The target is a TonB-like protein from Flavobacterium: MGAVIPPNSMQEGTFKYNIIYNSTDLDVLPVPENGMKKFYAFFSKNYIVPKAREEFRGRCFIIFVIEKDGSLSNFNIVKNSPKEIGEEAIRVLKTSPNWIPGKLKDRIVRSSYVLPITIK

The starting antibody Fv, numbered sequentially along each chain, is: VH: EVKLLESGGGLVKPGGSLKLSCTASGINFSNSYMSWVRQIPEKRLEWVASIIDEAWPLYPDSVAGRFTISRDNVRNILYLQMSSLRSEDTALYYCARGGSFRYWGQGTLVTVSS VL: DIVMTQAAFSNPVTLGTSASISCRSTKSFLSGYGFTNRYWYLQKPGQSPQLLIYQFGEQASGVPNRFSSSGSGTDFTLRISRVEAEDVGVYYCAQSLLNRSTFGGGTKLEIK

The predicted pose of the binder on its target:
């Protein structure tokens, strides 16, 4: 069971700095410290196709949060993705170097990122 | 100042092909989620392609397999290669920045007619 | 498939008063992943659309505070306080689920 992502709908009196913003809608997108190209190379090098799913071909989607300090948290597998494929992706993501967090109106914010993983 | 300038529109027959370009300035293009959105005659807006990063294009079913979005991060140009064009593809095609379509160009008109 | 529904016309408003434009989706923006975002755009006559509101109520750069959005579930509303003559145009709602966007059909704001 994946972690429940806190809702971004706000009731009166809720602190705005707890909001998780969509990364594609930020003024400055979050990125891995060394860029997406090196991040994909890191991911490809460390990803081990699970034995139970060696025949799988397709995409797996992982949603996670990039925190204000650049750490990654709250990993979730999108429902249409095989559990074993997604669990291995999360294992690799937990070893990722920090990311540079995104910004909204000059504020560093928490944001969600949808990462596609393609198994060829 | 953000500027997005589309080009490459025109008249094309059904089944034909056309490649649109969008030149971007005033943004960090390589760190931008870029999209194409079209306005079908008189009113309707329809998202038609996005490119989240260099490796991952995204399309609705209405154009999947016929349209290809791509980008040149050195020249700051977004492309839309359209093929197997149909009359219902007739629209004003906008270049837009971000998943929220924060910035829009002026559009380039594509007319698909026999 | 997500369908966004808006009335084609608002009730005409007097300059300086408030207007509200409603939008309804066939799916909640809380559909299990919390990443369905709600957007509002204005297309003034002869112009490209411009973003007014994105995320969960953030005003786009240069958009005055008199534009705001509220709502929950499948229903949300754009409110315009102190309507000005330059607010005339067509207002589109939109949503994004897993980075796939759909737009409403637009609501034309009319001034008395």
């Amino acid at each position: 069971m994946g972690a429940v992502i806190p809702p971004n709908s706000m009731q009166e009196g809720t602190f705005k700095y707890n909001i998780i913003y969509n990364s594609t809608d930020l003024d400055v997108l979050p990125v891995p410290e060394n860029g997406m190209k090196k991040f994909y190379a890191f991911f490809s090098k460390n990803y081990i196709v699970p034995k139970a799913r060696e025949e799988f071909r397709g995409r797996c989607f992982i949603i996670f949060v990039i925190e204000k300090d650049g750490s990654l948290s709250n990993f979730n597998i999108v429902k249409n993705s095989p559990k074993e494929i997604g669990e291995e992706a999360i294992r690799v993501l937990k070893t990722s170097p920090n990311w540079i967090p995104g910004k909204l109106k000059d504020r560093i914010v928490r944001s969600s990122y949808v990462l596609p993983i393609t198994i060829k | 100042e953000v500027k997005l300038l589309e080009s490459g529109g025109g008249l094309v027959k059904p089944g034909g092909s056309l490649k649109l370009s969008c030149t971007a300035s005033g943004i960090n293009f390589s760190n931008s989620y870029m999209s194409w959105v079209r306005q079908i005659p008189e009113k309707r807006l329809e998202w038609v392609a996005s490119i989240i990063d260099e490796a991952w294009p995204l399309y609705p079913d209405s154009v999947a397999g016929r349209f290809t979005i791509s980008r040149d991060n050195v020249r700051n140009i977004l492309y839309l290669q359209m093929s197997s064009l149909r009359s219902e593809d007739t629209a004003l095609y906008y270049c837009a920045r971000g998943g929220s379509f924060r910035y829009w160009g002026q559009g380039t008109l594509v007319t698909v007619s026999s | 498939d997500i369908v966004m529904t808006q009335a084609a016309f608002s009730n005409p408003v007097t300059l300086g008063t408030s207007a509200s434009i409603s939008c309804r989706s066939t799916k909640s923006f809380l559909s299990g992943y919390g990443f369905t975002n709600r957007y509002w755009y204005l297309q003034k006559p002869g112009q490209s659309p411009q973003l007014l509101i994105y995320q969960f109520g953030e005003q786009a750069s240069g958009v005055p505070n008199r534009f705001s959005s509220s709502g929950s579930g499948t229903d949300f509303t754009l409110r315009i306080s102190r309507v000005e003559a330059e607010d005339v145009g067509v207002y589109y709602c939109a949503q994004s689920l897993l980075n796939r966007s759909t737009f409403g059909g637009g609501t034309k704001l009319e001034i008395k």

Every structure and outcome here is a computer prediction, not a laboratory measurement.

We begin with heavy G99R, light Y39F and light Q55L. Heavy Gly99 shares a backbone hydrogen bond with target Thr24, light Tyr39 hydrogen-bonds to target Asp25, and light Gln55 to the backbone of target Asn22. Predicted binding is sharply reduced, so the starting design remains our best so far, the incumbent. No reliable placement emerges. Both light replacements remove hydrogen-bonding groups, and arginine may crowd a close backbone approach, but we cannot separate these effects.

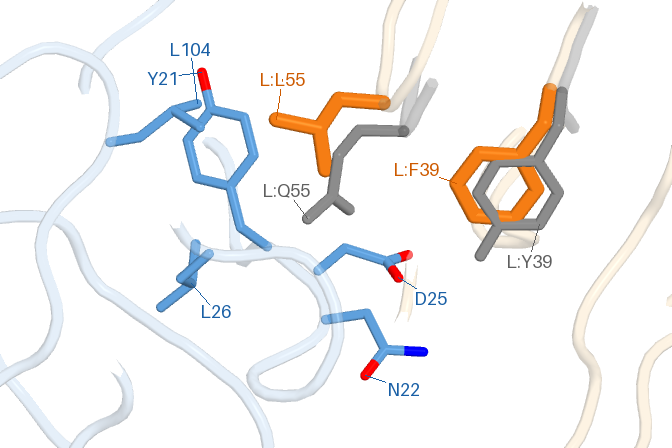
Light Q55L and Y39F are overlaid on the earlier pose near target Asn22 and Asp25, with old side chains gray, new ones orange and target residues blue. The close-ups each come from a single predicted structure, whose polar contacts are dashed; the discussion ignores those that don't recur across predictions.

Round two tries heavy W56Q, heavy G98Y and light F56M. The tryptophan rests on target Val114 and Pro116, while the glycine grazes target Thr24 and the phenylalanine target Asn8. The set is predicted to be harmless, and the incumbent stays. In a shifted pose, glutamine hydrogen-bonds to target Tyr40 and tyrosine meets target Thr24, but heavy Gly99 loses its backbone bond. Gains and losses may cancel.

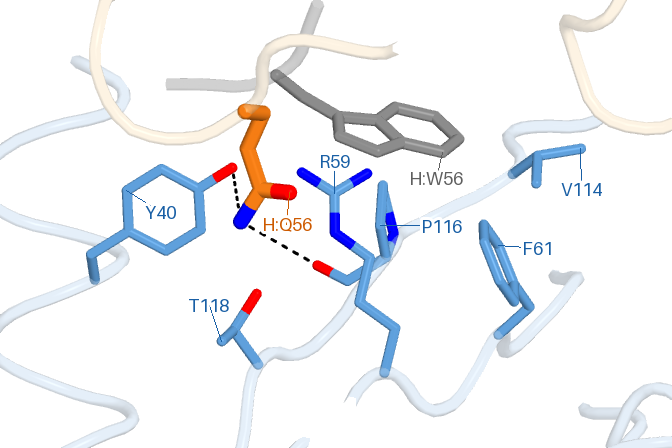
Heavy W56Q is shown with target Tyr40, Val114 and Pro116.

Next come heavy Y33M, where tyrosine lies against target Thr24, and light F35Y, where phenylalanine covers target Ile63 and Ser112. The calculation disfavors the pair. Methionine keeps its contact, but the binder moves and the new tyrosine only skims its neighbors. Perhaps its hydroxyl fits poorly on this largely nonpolar patch.

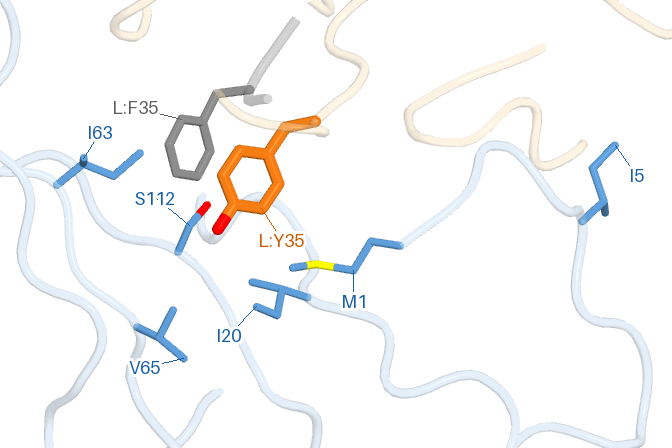
Light F35Y appears beside target Ile20, Ile63 and Ser112.

Round four combines heavy A55Y and W56L in CDR-H2 with light G32E in CDR-L1. The alanine scarcely reaches target Tyr40, the tryptophan contacts target Val114 and Pro116, and the glycine has no consistent partner. Predicted binding is improved, and all three enter the incumbent. Tyrosine lies along target Lys37 and Tyr40, leucine retains target Pro116, and glutamate forms a salt bridge with target Lys79. Added packing and complementary charge could both contribute.

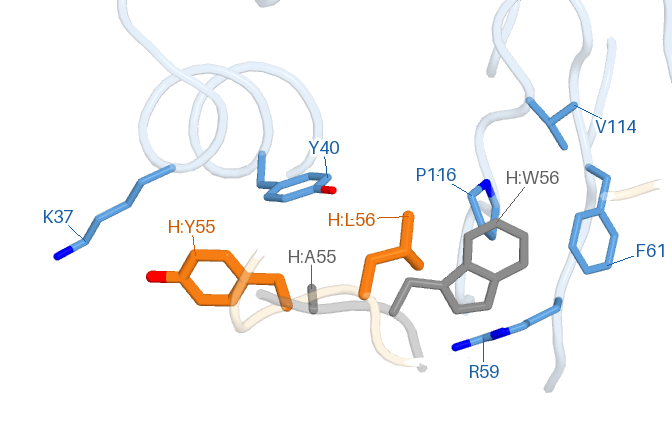
Heavy W56L and A55Y are drawn with target Lys37, Tyr40 and Pro116.

Now consider heavy S32E, heavy R102N and light E32D. The serine brushes target Leu29, the arginine brushes target Asp25 and Leu104, and the glutamate holds that new salt bridge. This combination is predicted to be harmful. None of the new residues keeps a stable contact, and heavy Asn31 lets go of target Leu29. Aspartate may be too short to reach target Lys79, while the heavy glutamate may disturb its own loop.

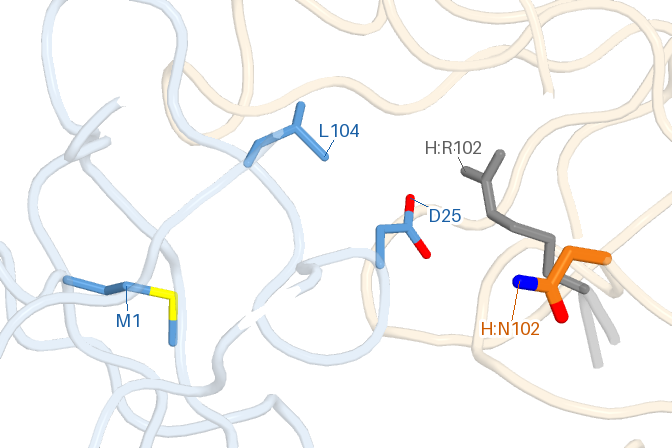
Heavy R102N is shown with target Asp25 and Leu104.

Round six brings heavy I52N, heavy Y55L and light Y54N. Heavy Tyr55 leans on target Lys37 and Tyr40, whereas heavy Ile52 and the framework residue light Tyr54 only graze target Tyr113 and Asp25, respectively. The variant is strongly disfavored by the calculation. With no dependable pose, we can only suspect that shrinking two aromatics and making a nonpolar site polar costs packing or loop support.

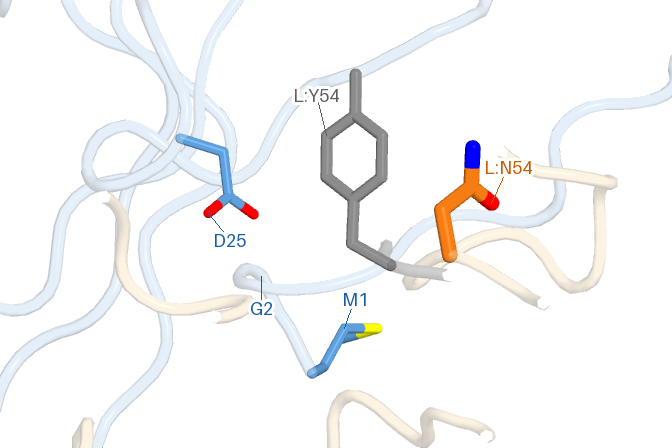
Light Y54N appears near target Met1, Gly2 and Asp25.

Take heavy R102V, light Y33D and light N99S. The tyrosine sits against target Ile63 and Val78. The arginine has marginal contact with target Asp25 and Leu104, as does the asparagine with target Thr24 and Val114. Together they are predicted to be very damaging, and the complex cannot be placed reliably. Putting a carboxylate against a hydrophobic patch is one plausible cause.

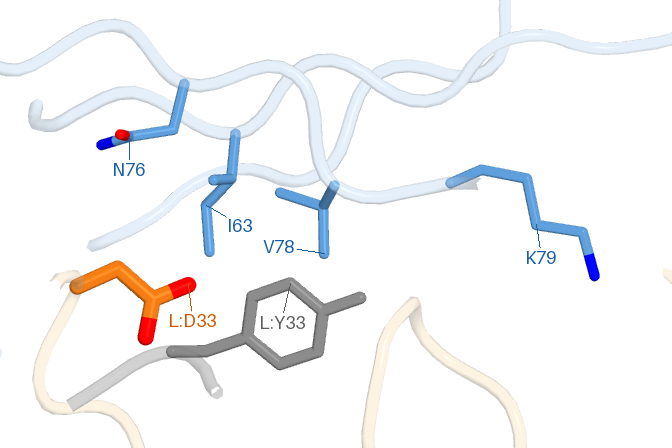
Light Y33D is drawn with target Ile63 and Val78.

Round eight revisits those light positions, from the same starting contacts, with Y33L and N99L. Predicted binding is essentially unchanged, and neither is adopted. Light Leu33 keeps target Ile63, and light Leu99 reaches target Val114 and Pro116. Elsewhere, light Asn37 gains a hydrogen bond to target Asn22 as light Phe56 loses target Ile19. An aromatic ring seems dispensable at light position 33.

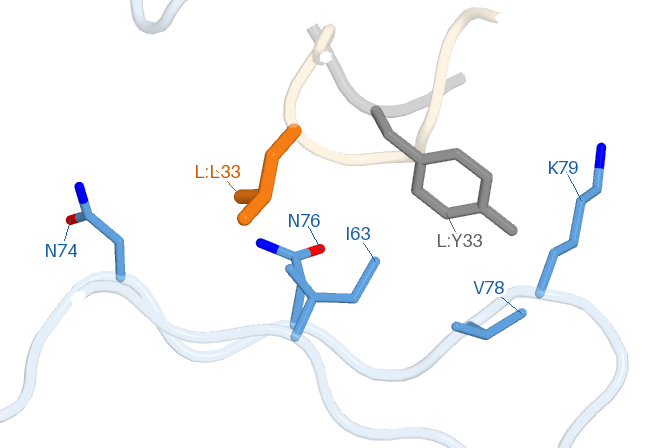
Light Y33L is shown beside target Ile63, Val78 and Lys79.

What about light Y54L with light N99Y? The old tyrosine skims target Asp25, and the asparagine skims target Thr24 and Val114. The pair is predicted to be tolerated, without displacing the incumbent. The new tyrosine contacts target Thr24, Val114 and Pro116 and hydrogen-bonds to the valine's backbone. However, the pose moves, and heavy Asn31 and Arg97 lose their bonds to the backbone of target Leu29 and Asp27, possibly offsetting the gain.

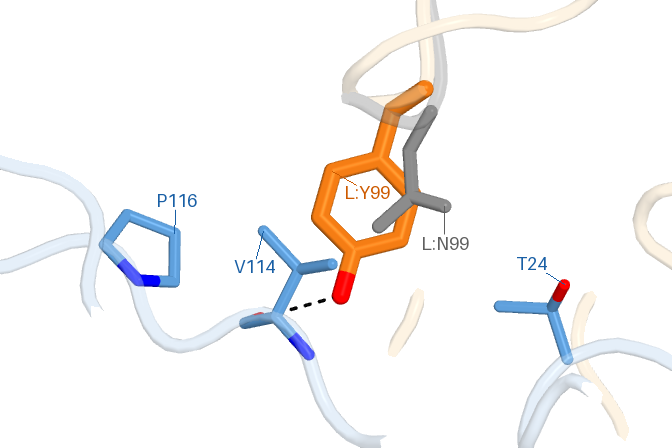
Light N99Y appears with target Thr24, Val114 and Pro116.

Round ten pairs heavy I52M with light Y33L. The isoleucine hardly reaches target Tyr113, and the tyrosine covers target Ile63 and Val78. The calculation favors this pair, giving us a new incumbent. In an adjusted pose, methionine settles against target Tyr113 while leucine holds target Ile63. Methionine's longer, flexible side chain is a tempting explanation, although it is never tested alone.

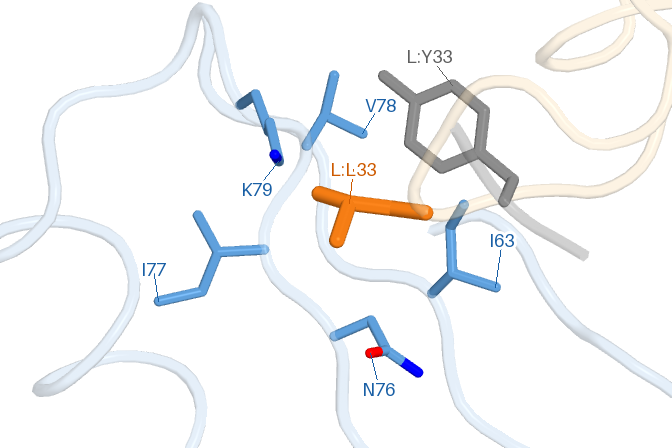
Light Y33L is drawn among target Ile63, Asn76 and Val78.

We turn to heavy G99V and light Q59L. The glycine, in CDR-H3, makes its backbone bond to target Thr24, and the glutamine brushes target Lys105. Predicted binding is reduced. Valine's backbone bonds to target Thr24 and Asp25, and leucine stays peripheral, but the binder shifts. Heavy Met52 trades target Tyr113 for Leu29, and light Tyr39 loses its packing against target Asp25. A branched side chain may fit here only by displacing other contacts.

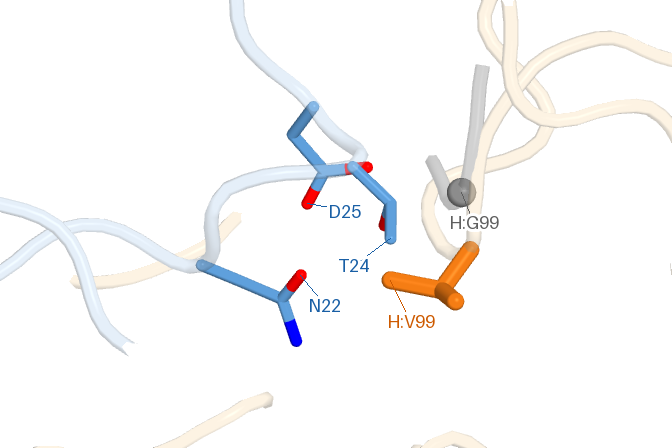
Heavy G99V is shown with target Asn22, Thr24 and Asp25.

Round twelve tests light L33G and L98I. Both leucines touch target Ile63, and light Leu98 also meets target Val78 and Val114. These replacements are predicted to be harmful. As the pose changes, glycine merely grazes target Asn76, and isoleucine exchanges target Ile63 for Phe61. Light Phe35 picks up target Ile63, but apparently cannot make up for both leucines.

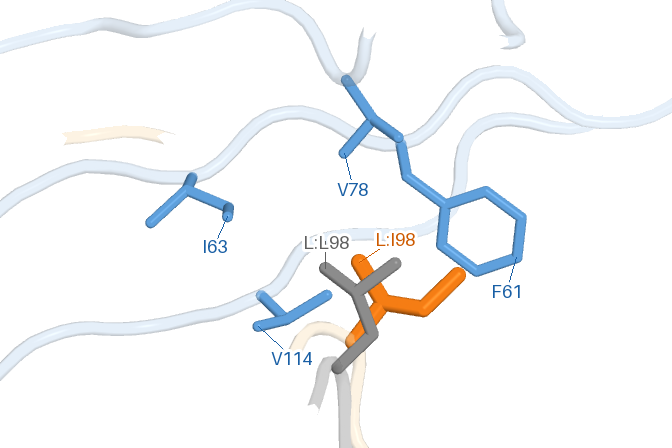
Light L98I appears among target Phe61, Ile63, Val78 and Val114.

Next are heavy N31K and light R38L. The asparagine, in CDR-H1, lies against target Val28 and Leu29 and bonds to the latter's backbone. The arginine just reaches target Glu12. The pair is predicted to be advantageous, and both are carried forward. Lysine contacts target Val28 and pairs backbone to backbone with target Leu29, while leucine has no lasting partner. The shifted pose brings light Phe35 onto target Ile20 but sacrifices hydrogen bonds elsewhere, so the contacts do not clearly explain the gain.

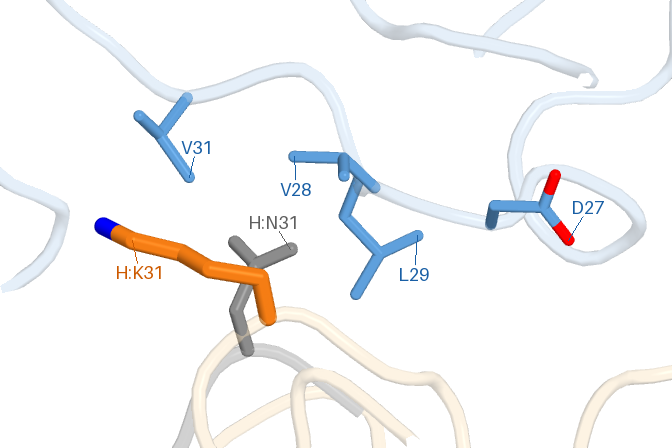
Heavy N31K is drawn with target Asp27, Val28 and Leu29.

Round fourteen makes heavy S32F, heavy R102A and light L33I. The serine lightly touches target Asp27 and Leu29, the arginine has no regular partner, and the leucine contacts target Ile63, Val65 and Ser112. Predicted binding is greatly reduced. Isoleucine loses target Ser112, alanine makes no contact, and phenylalanine adds little. Heavy Lys31 and Tyr33 both lose target Leu29, suggesting that the bulky ring between them dislodges CDR-H1.

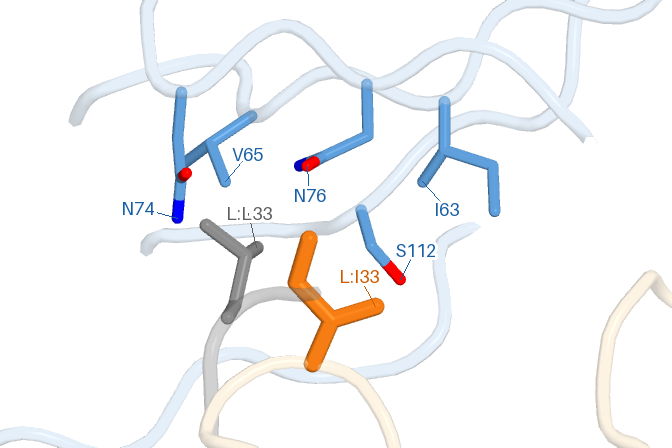
Light L33I is shown near target Ile63, Val65 and Ser112, with the old binder overlaid on the new pose.

Round fifteen tries heavy S32T, light S31N and light F35I. The heavy serine again skims target Asp27 and Leu29, the light serine lacks a stable contact, and the phenylalanine rests on target Ile20. The trio is predicted to be helpful and joins the incumbent. Threonine stays marginal, asparagine meets target Ile63 as light Glu32 leaves it, and isoleucine keeps target Ile20. Light Glu58 gains a salt bridge with target Lys16. Several small adjustments may be adding up.

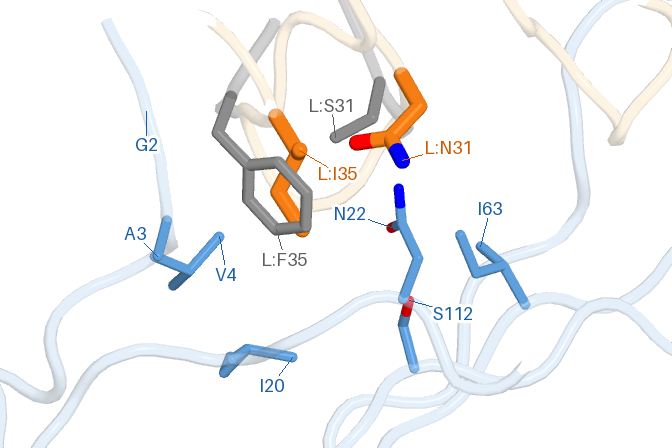
Light F35I and S31N appear with target Ile20, Asn22 and Ile63.

That incumbent is the overall best, with predicted binding greatly improved over the start. It carries heavy N31K, S32T, I52M, A55Y and W56L, and light S31N, G32E, Y33L, F35I and R38L: VH: EVKLLESGGGLVKPGGSLKLSCTASGINFSKTYMSWVRQIPEKRLEWVASIMDEYLPLYPDSVAGRFTISRDNVRNILYLQMSSLRSEDTALYYCARGGSFRYWGQGTLVTVSS VL: DIVMTQAAFSNPVTLGTSASISCRSTKSFLNELGITNLYWYLQKPGQSPQLLIYQFGEQASGVPNRFSSSGSGTDFTLRISRVEAEDVGVYYCAQSLLNRSTFGGGTKLEIK

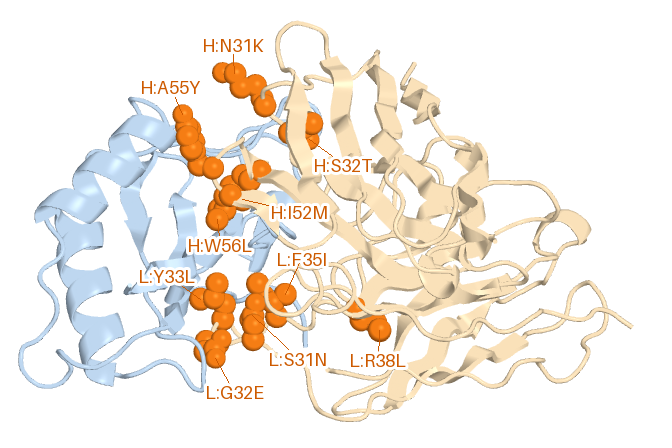
The final complex has the target in pale blue, the binder in pale orange and the changed side chains as orange spheres.

So what does this target want? The predictions favor nonpolar side chains with enough reach: heavy Met52 against target Tyr113, heavy Tyr55 along target Lys37 and Tyr40, and heavy Leu56 on target Pro116. Likewise, light Leu33, Ile35 and Leu98 cover target Ile63, Val65, Ile20 and Val78. Because replacements come in groups, each individual preference remains an inference.

The predictions also favor keeping the polar anchors. Heavy Lys31, Gly99 and Ser100 use their backbones to hold target Leu29, Thr24 and Asp25, and light Asn37, Tyr39 and Gln55 hydrogen-bond around target Asn22. Heavy Arg97 and light Glu58 complement the charges of target Asp27 and Lys16, while light Glu32 ends up bonded to the backbone of target Lys79.

The disfavored designs suggest avoiding bulk at heavy 99, large or charged residues at heavy 32, a shorter acid at light 32, and aspartate or glycine at light 33. Throughout, new contacts seem to bring little predicted benefit when they cost established backbone hydrogen bonds.